# A minibinder for a tetratricopeptide repeat protein

A tyrosine near the end of the target chain stands out at this site, touched by two helices of the starting 78-residue binder. The target is a tetratricopeptide repeat protein from Thermoprotei, possibly just one domain of it. All structures and effects on binding here are computed from modelled interfaces, not measured.

Target: MEKNESLEEVKQLIDQGKTYYTEGKYSKAEIMYKQALEILKKKYGEHPDVVMVLKKLGLVYEDQGKHFDAENAYKQAQEILRKYSRSGSS

Starting binder: MTLSERYEALLDKYSDNPGVARVKKDFNEGEEGLFDPDDVDDLRLEILRKILPPEQFAEFEPVLRAQKAERAAARAAQ

Backbone model:
Amino acid sequence: MEKNESLEEVKQLIDQGKTYYTEGKYSKAEIMYKQALEILKKKYGEHPDVVMVLKKLGLVYEDQGKHFDAENAYKQAQEILRKYSRSGSS
Amino acid sequence: MTLSERYEALLDKYSDNPGVARVKKDFNEGEEGLFDPDDVDDLRLEILRKILPPEQFAEFEPVLRAQKAERAAARAAQ
């Protein structure tokens, strides 16, 4: 897939995920946030926007009762955040 | 000085810290409008708390909390 995913597509996916989450449609929210996550990871790699979607996925998983998946999402977010604490020398 | 300018000045003040420099770079590169600004500020605080000594973090926290309060007041005025 050479096609560039647009900022507009990510915005729509995140907005749809939020709407589904608010409506209690957690399986649909999960799908939207996972699609947004894939685009952002390809664009930025380890980045605050990726952390934000991972945190939203964690909340969705918790409300589904998928505690292992929630913990995995939060661990991925924390791994990215840990990179800010690393100075490389001290 | 605006709250945004005060935040940027604090980032510059502590830019010797590589983590602070990275916060400035990465959040400047992020996609505008994807997330609630209050949630973005919460993430900024989470990172800054981890990478700064408590006395330095204490300078950032009130600025970002004031930005959240300012946005809340603006929403209430709509």

That tyrosine is target Tyr84. The binder meets the site with helix 2, helix 3 and the loop between them. Each mutant is compared with the parent sequence, the best design up to that point. Replacements always refer to the binder.

## The edges of the site

Q: What do E31D and K50M do together?

A: They are expected to enhance affinity, and both enter the parent sequence. In helix 3, Met50 packs against target Leu81 and Ser85, where lysine only grazed the surface. In the loop, Asp31 gives up glutamate's salt bridge to target Lys43 and hydrogen bond to Tyr44, and sits near the like-charged target Asp49. The new nonpolar packing seems the likelier benefit, though neither replacement is tested alone.

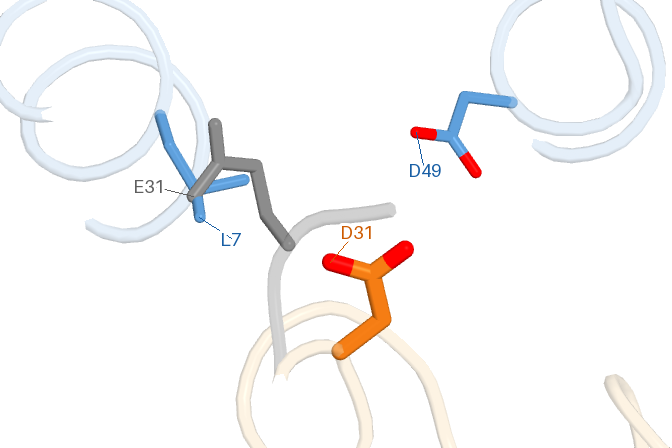
E31D beside target Leu7 and Asp49, with the old side chain gray, the new one orange and target residues blue. Here and below, any dashes link polar atoms that lie close in one sampled model; the text follows the consensus of the predictions, so the two can differ.

Q: How does N17D with F27A fare?

A: It scores far below the parent sequence. Loop residue 17 gains a contact with target Ser85, but Ala27 in helix 2 no longer reaches target Pro48, and the binder shifts. Losing a ring packed against proline may loosen this side.

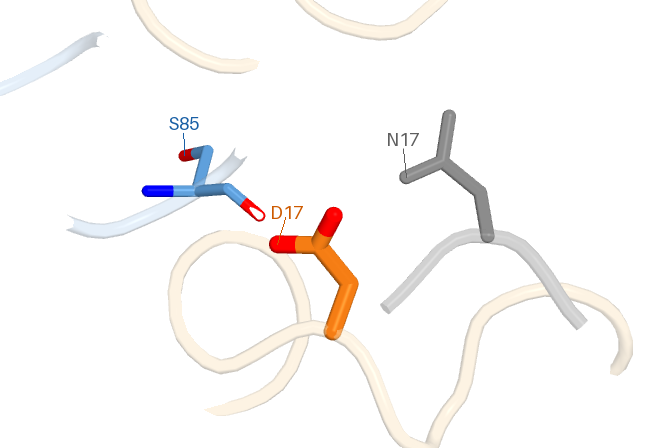
N17D near target Ser85.

## Helix 3 and its neighboring loop

Q: What follows from L43A and I47K?

A: A large predicted loss, with no reliable placement of the binder. Leu43 normally covers target Pro48, Val51, Met52 and Leu81, while Ile47 meets target Leu81 and Tyr84. Shrinking one and charging the other probably leaves this nonpolar patch without a partner.

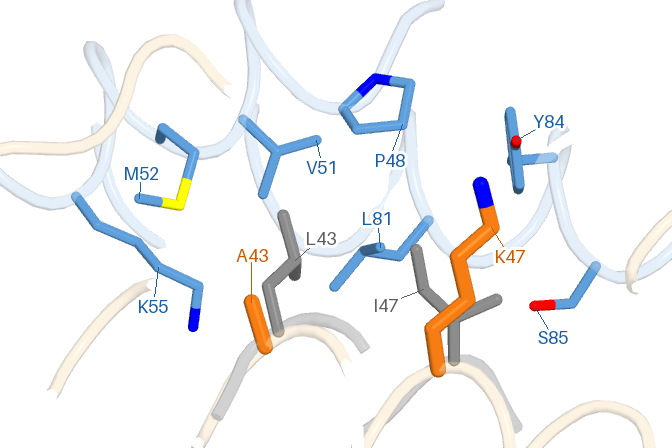
L43A and I47K laid onto the parent's pose, by target Pro48, Met52, Leu81 and Tyr84.

Q: And G19A with D39N?

A: The calculation strongly disfavors the pair. Neutral Asn39 in helix 3 rests on target Met52 and loses aspartate's salt bridge to target Lys56, which binder Asp36 takes up. Ala19 in helix 2 gains a backbone hydrogen bond to target Gly88, while binder Asp26 leaves target His47 and Pro48. Either replacement could be responsible.

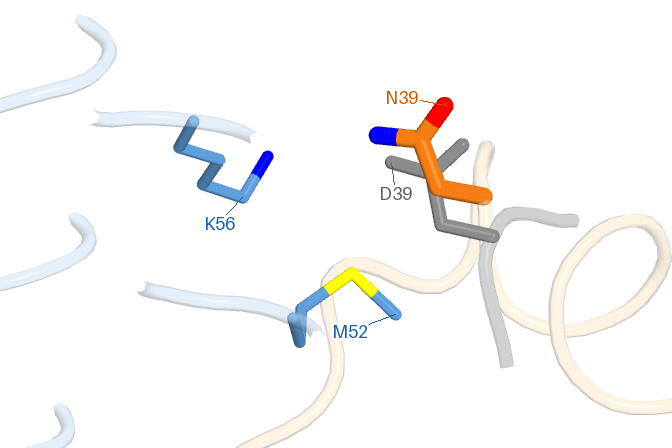
D39N with target Met52 and Lys56.

Q: What if L43I and I47L swap two isomers?

A: The swap is expected to reduce affinity sharply. Leu47 keeps target Leu81 and Tyr84, but Ile43 touches only target Met52 and Lys55, losing Pro48, Val51 and Leu81. Isoleucine branches closer to the backbone, so shape probably matters here as well as hydrophobicity.

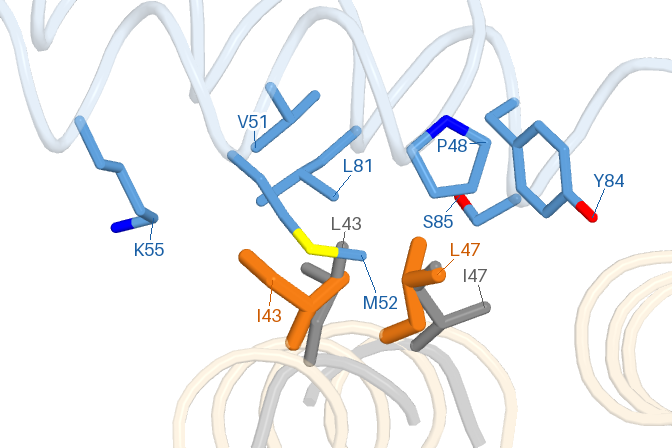
L43I and I47L among target Pro48, Val51, Met52, Leu81 and Tyr84.

Q: What comes of D26F and F35Y?

A: They are predicted to be very harmful, and the binder's position becomes uncertain. Phenylalanine at 26 cannot make aspartate's hydrogen bond to target Tyr84. Tyrosine adds a hydroxyl to the loop ring that packed on target Ile14, Asp49, Met52 and Val53. Either could upset the fit.

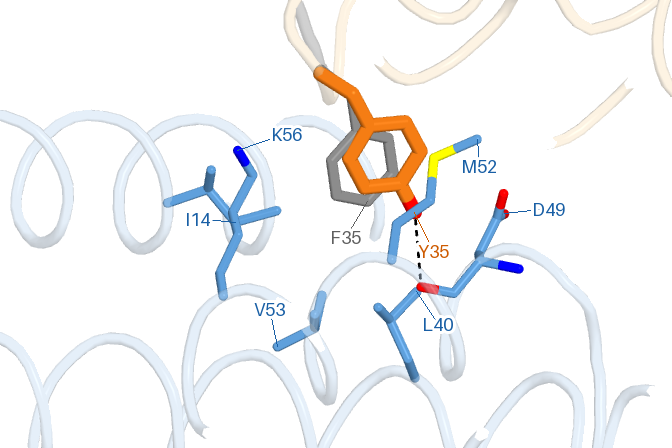
F35Y with target Ile14, Asp49, Met52 and Val53.

## Helix 3 and helix 4

Q: How do D39E and Q67A compare with the parent sequence?

A: They score above it and are carried forward. Glu39 keeps the salt bridge to target Lys56, which binder Phe35 now also touches. The longer acid may hold that lysine more comfortably. Position 67 in helix 4 has no lasting target contact before or after, but an indirect contribution remains possible.

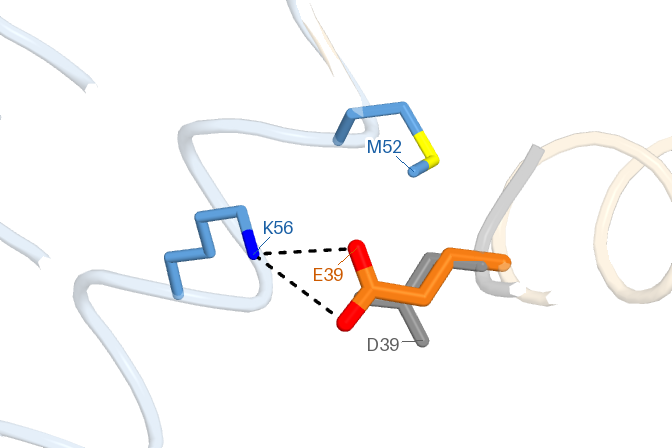
D39E with target Met52 and Lys56.

Q: What about P62A and R65A?

A: This is a predicted gain, and both join the parent sequence. Neither helix 4 position has a lasting target contact before or after, so contacts do not explain it. Alanine suits helices, especially compared with proline, and may steady the fold.

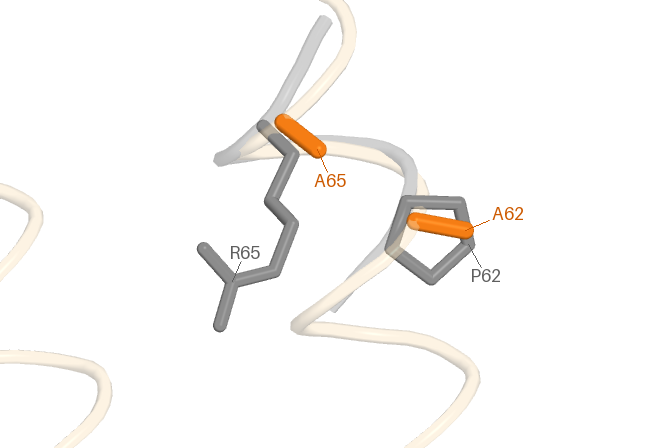
P62A and R65A, with no target residue close enough to draw.

## The nonpolar patches and their rims

Q: Where do P18K and I47Q lead?

A: To a large predicted loss. Lys18 in helix 2 merely brushes target Ser85 and Gly88. Gln47 keeps target Leu81 and hydrogen-bonds to Ser85 but leaves Tyr84, as does binder Val23. A polar bond may be poor compensation for covering the ring.

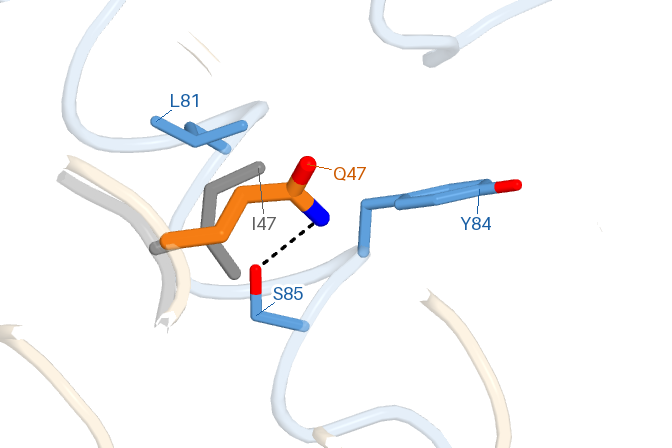
I47Q beside target Leu81, Tyr84 and Ser85.

Q: What is the effect of F35W with E46D?

A: The mutant scores far below the parent sequence. Trp35 retains phenylalanine's partners and adds a hydrogen bond to target Asp49. In helix 3, Asp46 keeps the salt bridge to target Lys55 but loses glutamate's contacts with Gln78 and Leu81. The shorter acid may lack reach, or the larger ring may displace the binder.

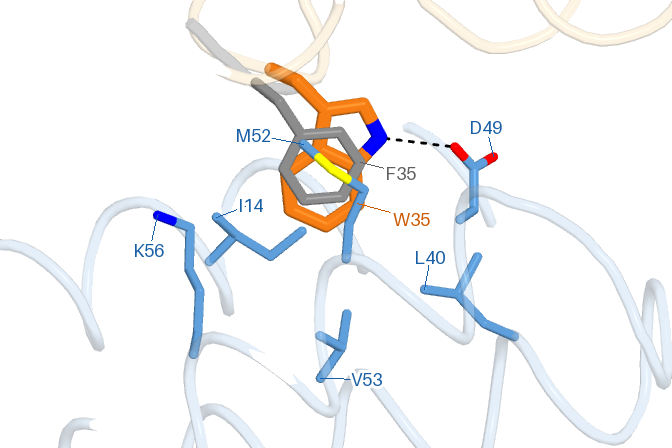
F35W among target Ile14, Asp49, Met52, Val53 and Lys56.

Q: How do L34F and E46P turn out?

A: They are expected to reduce affinity greatly. Phe34 in the loop adds target Leu7 and Asp49 to leucine's partners, Val10, Lys11 and Ile14. Pro46, however, loses all of glutamate's contacts, and binder Met50 leaves target Leu81. Proline may distort helix 3, masking whatever Phe34 does.

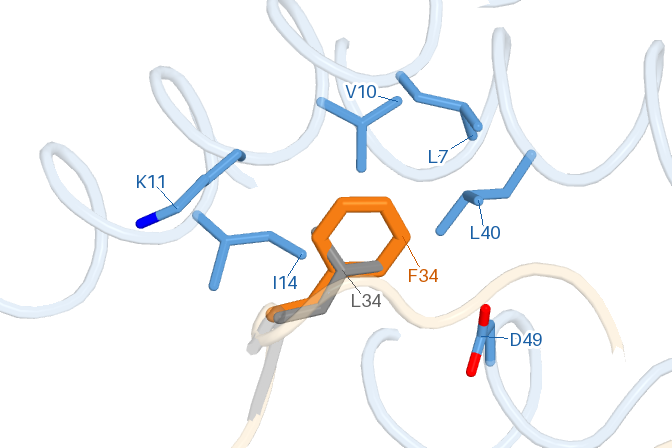
L34F against target Leu7, Val10, Lys11, Ile14 and Asp49.

## Helix 2 and the loop

Q: What happens with F27M and E29D?

A: The calculation disfavors them. Met27 still touches target Pro48, while Asp29 loses the backbone hydrogen bond that Glu29 made to target Tyr44. A flexible chain may cover proline less well than a ring, and aspartate may unsettle the end of helix 2.

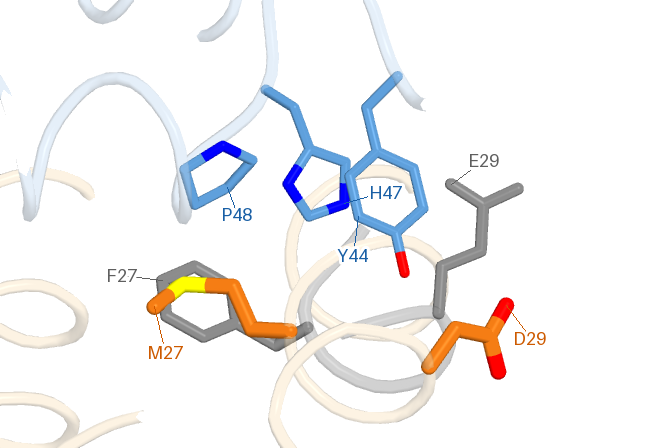
F27M and E29D near target Tyr44, His47 and Pro48.

Q: And D31L with L34M?

A: This pair is predicted to be harmful. Leu31 spreads from target Leu7 onto Val10, Lys11, Leu40 and Asp49. Met34 leaves target Val10 and reaches toward Asp15 and Lys18. Binder helix 2 loses hydrogen bonds to target His47 and Tyr44, so the added loop packing may come at its expense.

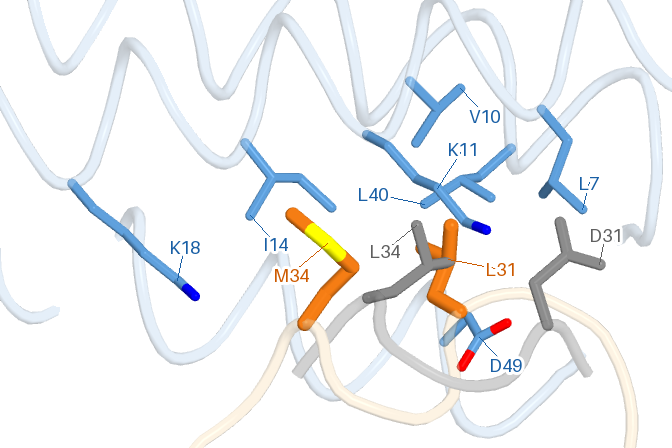
D31L and L34M by target Leu7, Val10, Lys11 and Ile14.

## Across the interface

Q: What does E29D do alongside L43Q?

A: The result is a large predicted loss. Asp29 again lets go of target Tyr44. Gln43 keeps target Val51 and Met52 but loses Pro48 and Leu81. The drop exceeds that of the other E29D mutant, suggesting that an amide suits this nonpolar patch poorly.

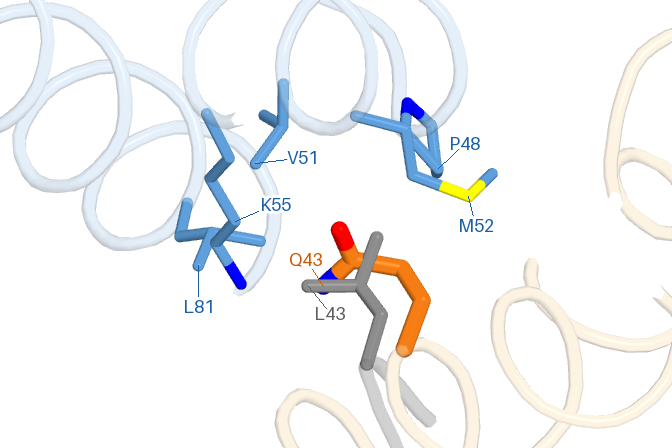
L43Q among target Pro48, Val51, Met52 and Leu81.

Q: How are D26N and E32I judged?

A: They are strongly disfavored by the calculation. Asn26 still touches target Pro48 and hydrogen-bonds to Tyr84, but loses the salt bridge to Lys83 and the backbone bond to His47. Ile32 in the loop, where glutamate had no lasting contact, now meets target Leu7, Glu8 and Lys11. The missing charge at 26 is a plausible cause.

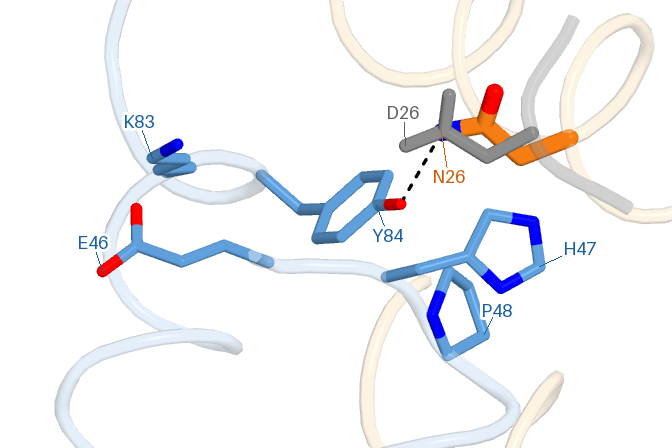
D26N with target His47, Pro48, Lys83 and Tyr84.

Q: What results from F27D and D31F?

A: Predicted affinity falls steeply. Asp27 loses target Pro48, as alanine did, while Phe31 touches only target Leu7, just as aspartate does. Binder Ile51 also leaves target Tyr84. This again suggests that position 27 needs nonpolar bulk.

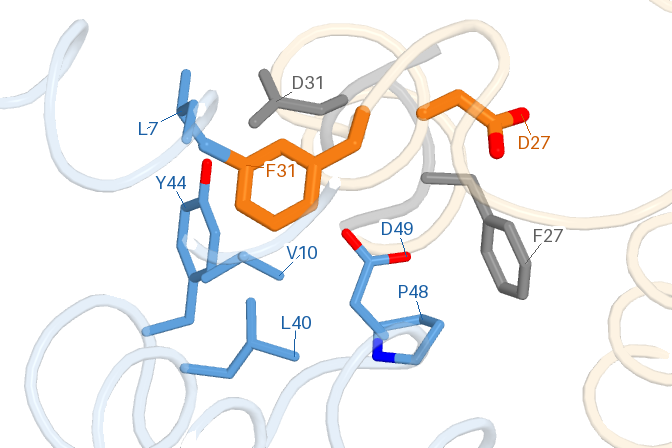
F27D and D31F near target Leu7, Tyr44 and Pro48.

Q: What do L34M and E39L bring?

A: They score far below the parent sequence. Met34 trades target Val10 for Leu7. Leu39 packs on target Met52 and Lys56 but cannot form a salt bridge. As with asparagine, removing the charge at 39 may be costly, though methionine could share the blame.

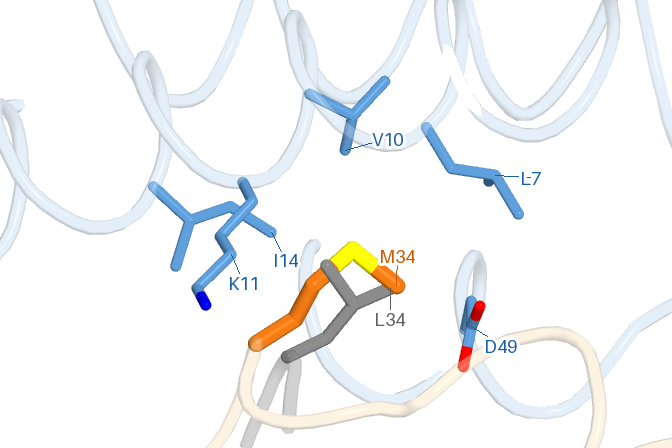
L34M with target Leu7, Val10, Lys11 and Ile14.

## What the target wants

The best design carries E31D, D39E, K50M, P62A, R65A and Q67A. It scores far above the start, with a confidently modelled interface.

Final binder: MTLSERYEALLDKYSDNPGVARVKKDFNEGDEGLFDPDEVDDLRLEILRMILPPEQFAEFEAVLAAAKAERAAARAAQ

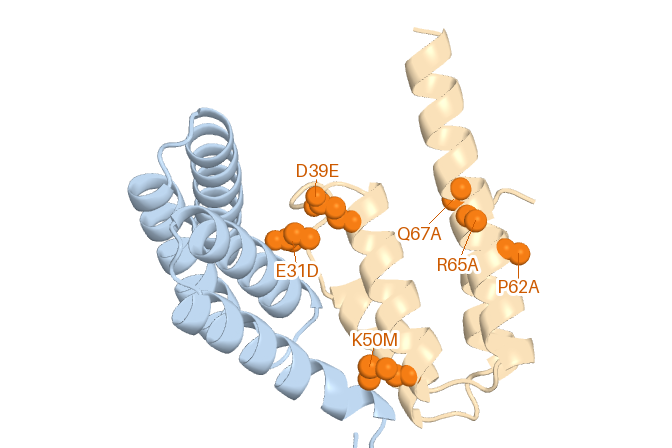
The final complex, with the target pale blue, the binder pale orange and changed side chains as orange spheres.

Because replacements come in pairs, single-position preferences are inferences. The predictions favor a nonpolar center on binder helix 3: Leu43 over target Pro48, Val51, Met52 and Leu81, with Ile47, Met50 and Ile51 covering the stretch from target Leu81 to Ser85. Binder Phe27 covers target Pro48, and the loop's Leu34 and Phe35 meet the surface around target Ile14.

Around this center they favor acids facing target lysines: Asp26 for Lys83, Glu39 for Lys56 and Glu46 for Lys55. Binder Asp26 also hydrogen-bonds to target Tyr84, and Glu29 to target Tyr44. Away from the interface, alanines in helix 4 are favored.

The predictions argue against neutralizing those acids, placing proline at 46, making 27, 43 or 47 small or polar, and swapping the shapes at 43 and 47. Larger or greasier loop residues appear only in disfavored mutants, even when they touch more of the target.